Tuning a minibinder against a DUF3168 protein

The target is a DUF3168 domain-containing protein from Alphaproteobacteria.

Target sequence: MGKIERWIRQKLGSAVAAGSGEWAASPPSNFGQPIYKFADGSMTLTLSELGFSYDGPTPGIERRYDEVEALELAPLENIMRLRGDLNAPITIGVIIRGASVPVEMRWPLRVYSNVATVLDRIVRELA

Starting binder: MSREEMLVEIIRNLMKKYEDDIKNLYFIISLIEFLIQQVKSEESRKELKELKKEVEERIKELEQ

Backbone model:
């Protein structure tokens, strides 16, 4: 088991146990073995060995982790302004290597912390 | 009330609102874990750790 898969299973284990997302059983793709899948209404996330895909309000994102320069996480003030509304959307910016404009993911607060935490470490330390 | 004290109060309100909802209690734990790494005050961090423990205990009660 690679370090990225180990981290994903370690970080998201409680979420899967609580019914938030599921361990993937899909065949390998260009990003290797899918590991974790999550869907919340129109928004979906797949985390694979080598990359991830996000599909939600347009545009979608399909990127290898090593194509991502960094994530721009929401400032604490933006989270506070939501006043605990778990359905309120928060943006994660995705800075792509060589691109001039970040792409964006939008997530409700209820899932934001897991998505931000799992991807941020993959991009910064593991990929 | 400081900014971080307001944040802790938001978490307390979430815990009360969703006290019987195991799925949202797990989401509240995830939010607390994220905020523990973001707050600057050790007092706020300590209080968030205590709230996390309270949420975990509530989940155990609900799962019996």
């Amino acid at each position: 088991m690679g370090k990225i898969e180990r981290w994903i299973r370690q970080k998201l284990g409680s979420a899967v146990a609580a019914g938030s997302g599921e361990w993937a059983a899909s065949p390998p793709s260009n990003f290797g073995q899918p590991i974790y899948k999550f869907a919340d209404g129109s928004m979906t996330l797949t985390l694979s060995e080598l990359g991830f895909s996000y599909d939600g309000p347009t545009p979608g994102i399909e990127r290898r982790y090593d194509e991502v320069e960094a994530l721009e996480l929401a400032p604490l003030e933006n989270i506070m302004r939501l006043r605990g509304d778990l359905n309120a959307p928060i943006t994660i910016g995705v800075i792509i290597r060589g691109a001039s404009v970040p792409v964006e993911m939008r997530w409700p607060l209820r899932v934001y912390s897991n998505v931000a935490t799992v991807l941020d470490r993959i991009v910064r330390e593991l990929a | 009330m400081s900014r971080e004290e307001m944040l802790v109060e938001i978490i307390r309100n979430l815990m009360k609102k969703y006290e019987d909802d195991i799925k949202n209690l797990y989401f509240i734990i995830s939010l607390i874990e994220f905020l523990i790494q973001q707050v600057k005050s050790e007092e706020s961090r300590k209080e968030l750790k205590e709230l996390k423990k309270e949420v975990e205990e509530r989940i155990k009660e609900l799962e019996q």

Every structure and binding outcome here is computed, and none is measured.

Q: The binder's Leu7 touches target Leu76 and Met80, and its Phe34 meets target Ile79, Tyr112 and Ser113. Is Leu7→Val/Phe34→Trp positive, negative or null for predicted affinity?

A: Negative, and the variant cannot be placed reliably on the target. Valine may leave a gap or tryptophan may crowd its site, but their effects cannot be separated. The starting binder remains the parent sequence.

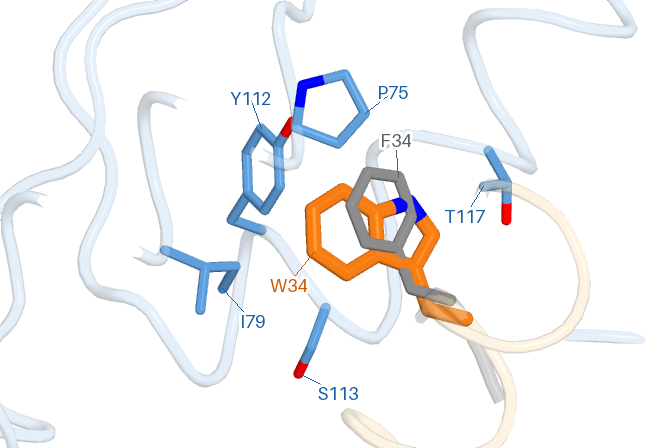
Phe34→Trp near target Ile79, Tyr112 and Ser113, with the old side chain gray, the new one orange and target residues blue. The close-ups each come from a single predicted structure, whose polar contacts are dashed; the text follows the consensus of the predictions, so the two can differ.

Q: The binder's Arg3 lies against target Met80 and forms a salt bridge with target Glu77. Is predicted binding lower or higher after Arg3→Val?

A: Higher, and Val3 joins the parent sequence. Valine gives up the salt bridge but touches target Leu76 as well as Glu77 and Met80. Although some polar contacts elsewhere disappear, a compact nonpolar group seems to suit this largely greasy patch.

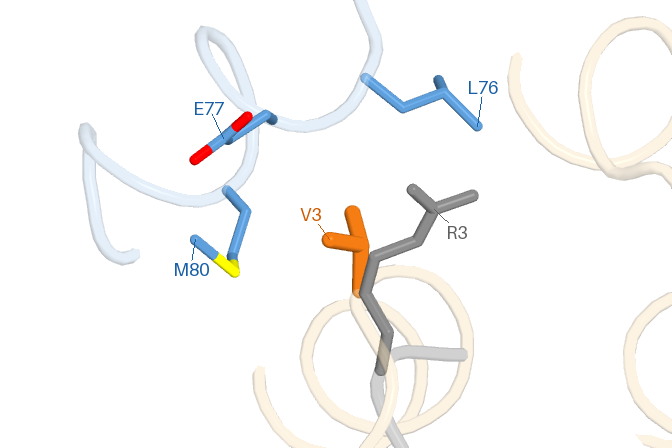
Arg3→Val beside target Leu76, Glu77 and Met80.

Q: The binder's Gln38 rests against target Leu76. Where does Gln38→Trp stand relative to the parent sequence in modeled binding?

A: Far behind, with no dependable bound arrangement, so it is dropped. The rigid double ring is probably too bulky here.

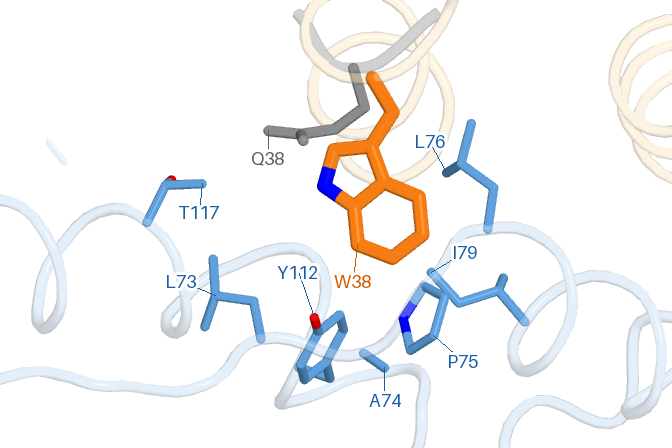
Gln38→Trp laid onto the earlier design's pose, near target Leu73, Leu76, Ile79 and Tyr112.

Q: Take the same Gln38, next to target Leu76. How would you rate Gln38→His for predicted affinity?

A: Positive, and it is kept. Histidine only grazes target Leu73, Leu76 and Thr117, so contacts hardly explain the gain. Its smaller, polar ring may fit where tryptophan's does not.

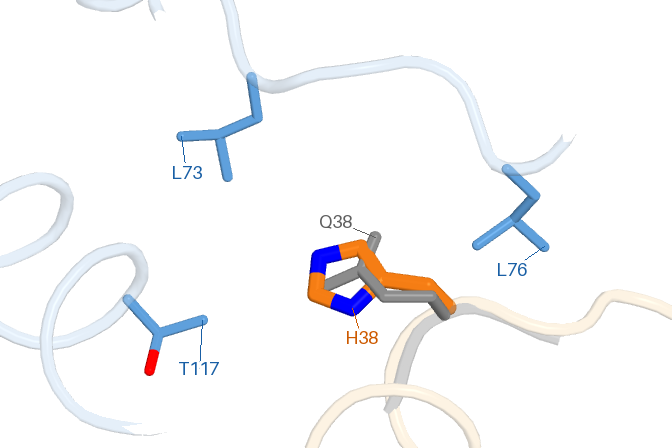
Gln38→His with target Leu73, Leu76 and Thr117.

Q: The binder's Leu35 brushes target Leu76. Does Leu35→Phe lower or raise predicted binding?

A: It lowers it greatly, and the complex no longer has a trustworthy geometry. An aromatic ring may disturb the neighboring side chains. Leu35 stays.

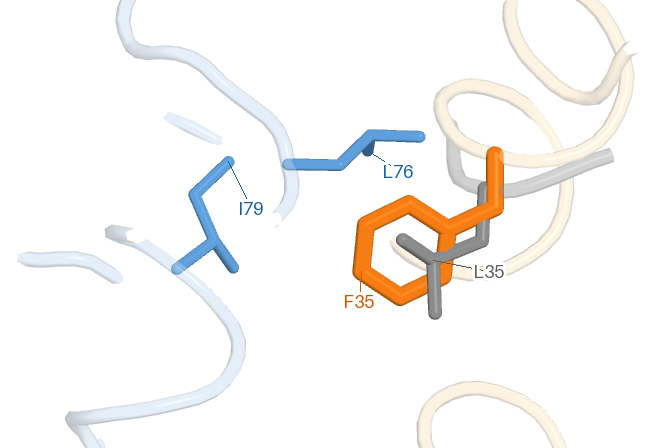
Leu35→Phe near target Leu76 and Ile79.

Q: The binder's Ile10, in the first helix, contacts target Met80 and Arg83. Where does Ile10→Leu place against the parent sequence?

A: Behind it in predicted binding, so isoleucine stays. Leucine touches target Arg83 and Gly84, while both it and binder Val3 lose target Met80. Moving the side chain's branch point may loosen the fit along this helix.

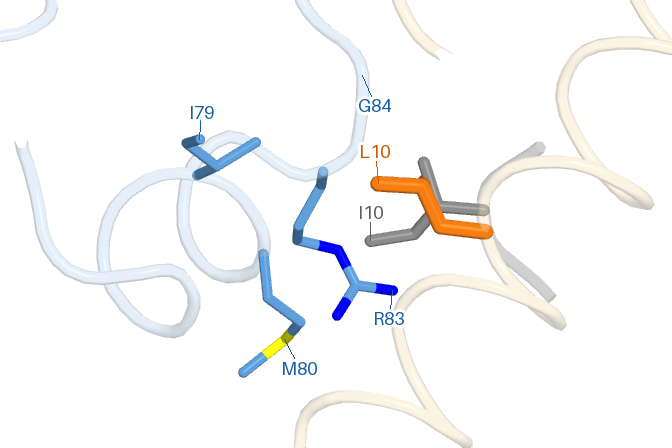
Ile10→Leu among target Ile79, Met80, Arg83 and Gly84.

Q: The binder's Val39, in a loop, lightly touches target Leu76. Is Val39→Thr positive, negative or null for computed affinity?

A: Strongly negative, and it is discarded. Threonine keeps the light touch, but the binder's Tyr26 loses target Ala18 and its Leu31 loses target Leu109, while its Lys23 gains Ala18. A hydroxyl in a nonpolar spot may shift the second helix, though the local contact does not explain so large a drop.

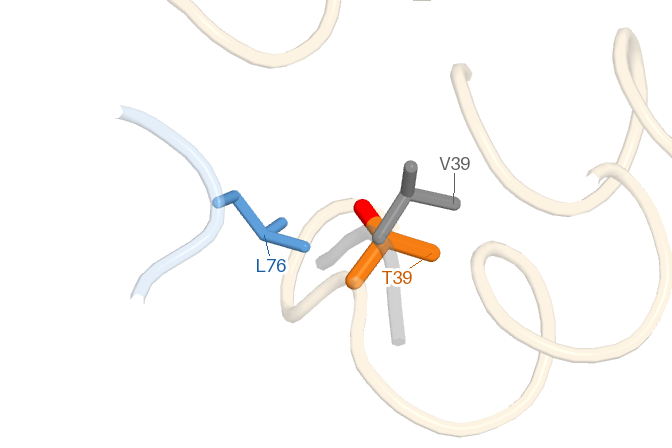
Val39→Thr beside target Leu76.

Q: Return to binder Ile10, against target Met80 and Arg83. Is modeled binding lower or higher after Ile10→Met?

A: Higher, and Met10 is carried forward. Methionine meets target Arg83 and Gly84 just as leucine did, but binder Val3 holds on to target Met80. The binder's Glu33 also regains a salt bridge with target Lys11, and its His38 settles against target Leu76. A flexible, unbranched chain may fit here with less disturbance to its neighbors.

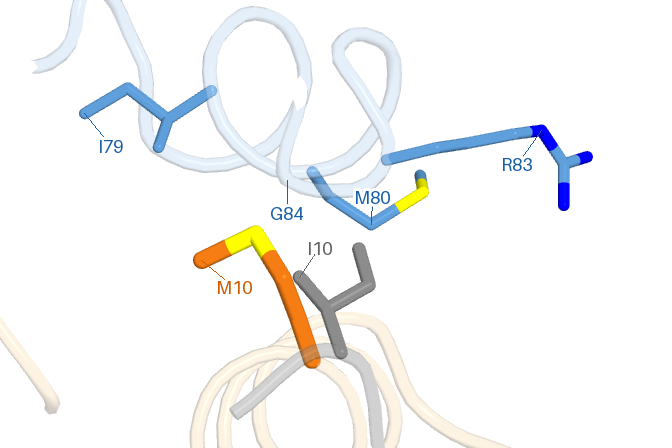
Ile10→Met among target Ile79, Met80, Arg83 and Gly84.

Q: The binder's Asn24 contacts target Leu86, and its Phe27 lies against target Ser20 and Arg110. Where does Asn24→Thr/Phe27→Glu stand relative to the parent sequence?

A: Ahead in predicted binding, and both substitutions are kept. Glu27 forms a salt bridge with target Arg110, while Thr24 skims target Leu86 and Arg110. Pairing an acid with that arginine is a plausible reason, but neither substitution is tested alone.

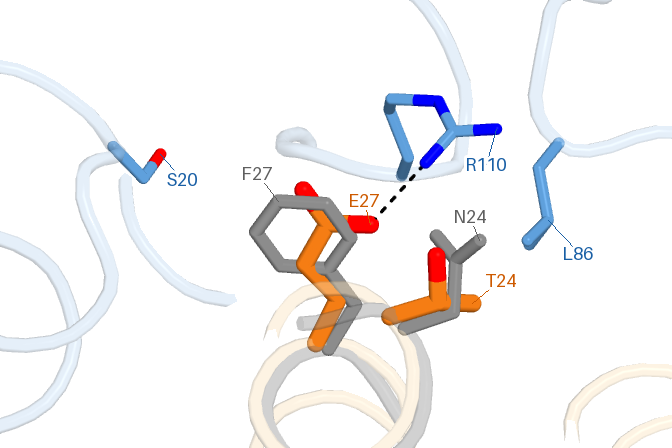
Asn24→Thr/Phe27→Glu with target Ser20, Leu86 and Arg110.

Q: In this updated parent sequence, Leu35 still just reaches target Leu76. How would you rate Leu35→Phe now?

A: Negative for predicted affinity, and it is set aside. The ring contacts target Leu76 and Ile79, but binder Val3, Phe34 and His38 lose target Met80, Ile79 and Leu76, respectively. It appears to win its contacts at its neighbors' expense.

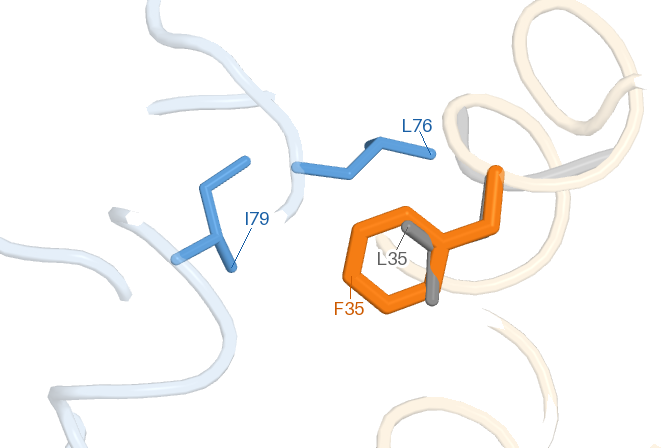
Leu35→Phe beside target Leu76 and Ile79.

Q: The binder's Ser2 has no lasting target contact, and its Leu35 grazes target Leu76. Is predicted binding lower or higher after Ser2→Thr/Leu35→Phe?

A: Lower, so neither is kept. Thr2 stays off the target, while Phe35 again meets target Leu76 and Ile79 as binder Val3 and Phe34 lose contacts. This resembles Phe35 alone, making the ring the likely cause.

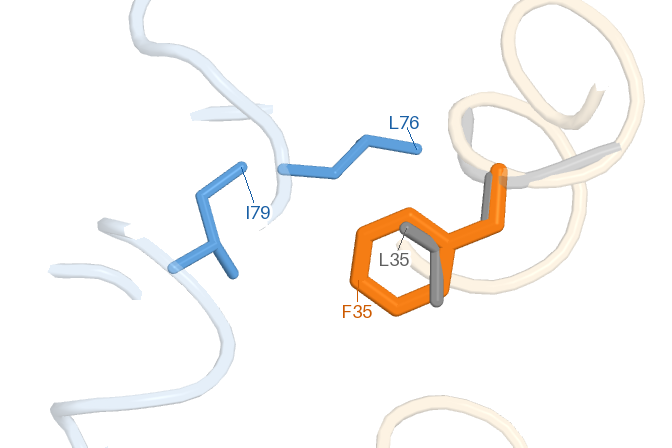
Leu35→Phe, from the paired substitution, near target Leu76 and Ile79.

Q: The binder's Leu48, in the third helix, makes no steady contact with the target. Where does Leu48→Phe stand in modeled binding?

A: About level with the parent sequence, which is retained. Phenylalanine also stays clear of the target, which probably explains the indifference.

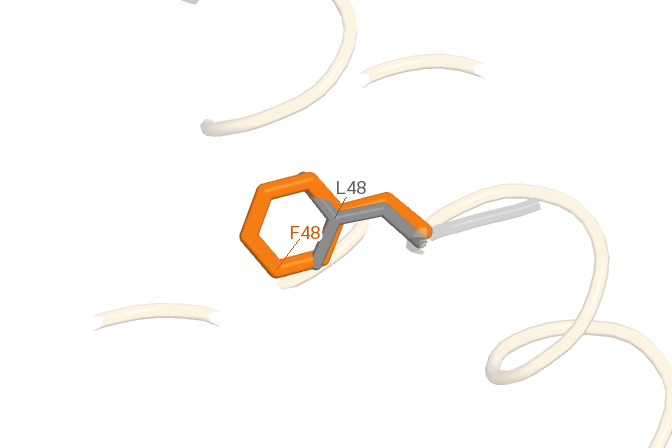
Leu48→Phe, with no target residue close enough to draw.

Q: Consider binder Ser2 again, away from the target. Is Ser2→Thr alone positive, negative or null for predicted affinity?

A: Essentially null, and serine stays. The added methyl group finds no partner on the target, consistent with Phe35 causing the pair's loss.

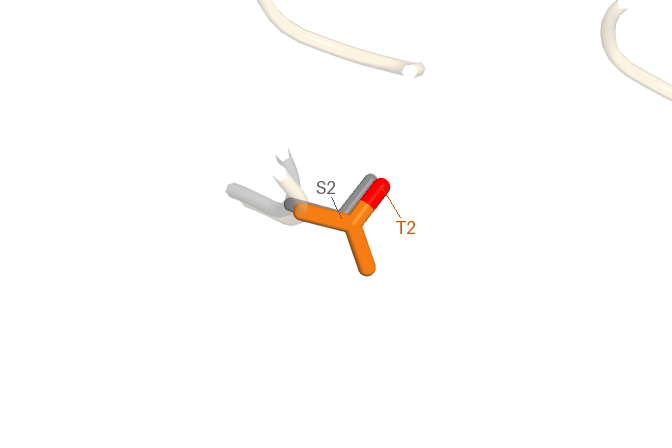
Ser2→Thr, with no target residue near enough to show.

Q: Binder Leu35 still brushes target Leu76. Does Leu35→Val lower or raise computed binding?

A: It lowers it, so leucine remains. Valine loses touch with the target, and binder Ser30 and Leu31 lose their backbone hydrogen bonds with target Ser113. With both larger and smaller replacements falling behind, leucine's size and shape may help seat the second helix.

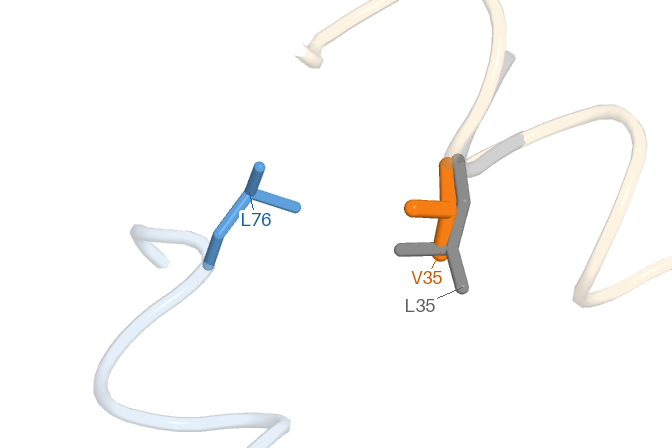
Leu35→Val near target Leu76.

Q: The binder's Leu7 now sits against target Leu76, Ile79 and Met80, and its Val39 skims target Leu76. Where does Leu7→Met/Val39→Ile stand against the parent sequence?

A: Far behind in predicted binding, and both are dropped. Met7 keeps target Leu76 and Met80 but loses Ile79, and Ile39 has no stable target contact. Target Met80 also trades binder Val3 for Met10. The nonpolar patch may need a precise fit, though either substitution could be responsible.

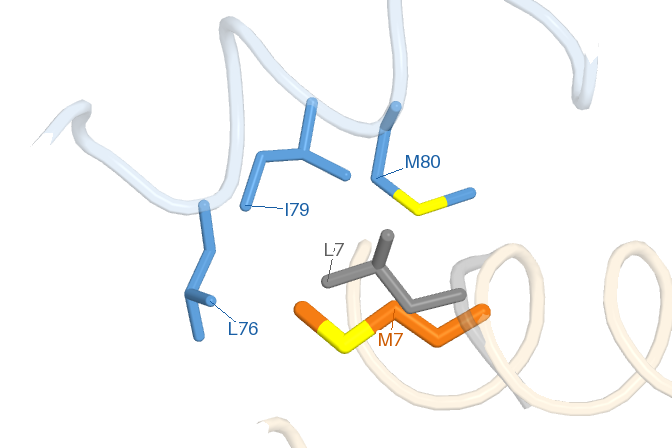
Leu7→Met with target Leu76, Ile79 and Met80.

Q: The binder's Tyr26 leans on target Ala18. How would you rate Tyr26→His for modeled affinity?

A: About null, and tyrosine stays. Histidine keeps the same contact, suggesting that either ring can cover this small side chain.

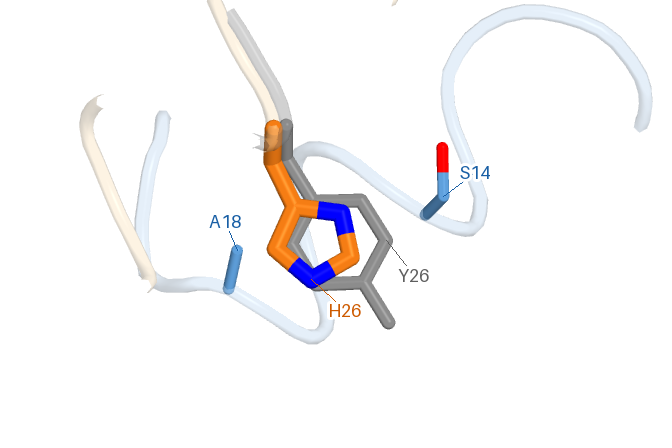
Tyr26→His near target Ser14 and Ala18.

Q: The binder's His38 rests against target Leu76. Is predicted binding lower or higher after His38→Arg?

A: Neither; it is essentially the same, and histidine stays. Arginine keeps target Leu76 and hydrogen-bonds to the backbone of target Ala74, while binder Thr24 gains a hydrogen bond to target Arg110. The flexible chain seems to be accommodated, but the new bonds may only repay the cost of ordering it and displacing water.

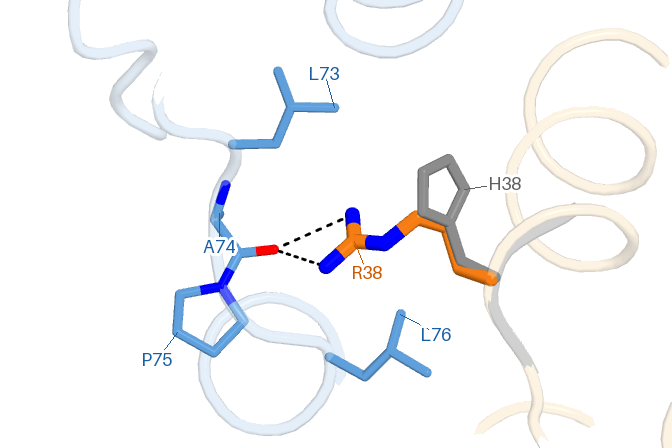
His38→Arg beside target Leu73, Ala74, Pro75 and Leu76.

The best design overall carries Arg3→Val/Ile10→Met/Asn24→Thr/Phe27→Glu/Gln38→His. It is predicted to bind far better than the starting binder, with a confidently modeled interface.

Final binder: MSVEEMLVEMIRNLMKKYEDDIKTLYEIISLIEFLIQHVKSEESRKELKELKKEVEERIKELEQ

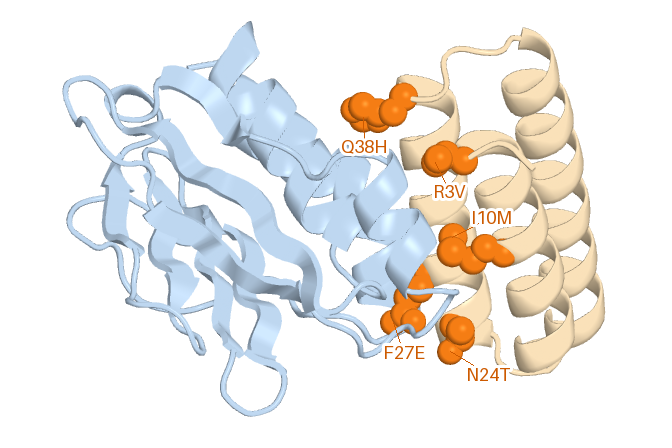
The whole final complex, with the target pale blue, the binder pale orange and side chains that differ from the start as orange spheres.

The predictions favor closely fitted nonpolar side chains over target Leu76, Ile79 and Met80, supplied by binder Val3, Met6 and Leu7. Binder Phe34 extends this cover to target Leu73, Tyr112 and Ser113, and Leu31 meets target Leu109. Near target Gly84, flexible methionine is preferred at binder position 10, with binder Leu14 and Tyr18 covering target Leu86.

Polar partners complete the modeled interface. Binder Glu27, introduced together with Thr24, pairs with target Arg110, and binder Glu33 pairs with target Lys11. Binder Ser30 and Leu31 hydrogen-bond with target Ser113, and Ser30 also with target Asn114. Histidine or arginine suits binder position 38, and tyrosine or histidine suits position 26.

On the binder, the predictions argue against tryptophan at 38, leucine at 10, phenylalanine or valine at 35, and threonine at 39. They also disfavor Leu7→Val/Phe34→Trp and Leu7→Met/Val39→Ile as pairs, and show no gain from the substitutions at 2 and 48. Around target Leu76, they favor preserving the existing fit over adding bulk, even where a binder side chain makes only light contact.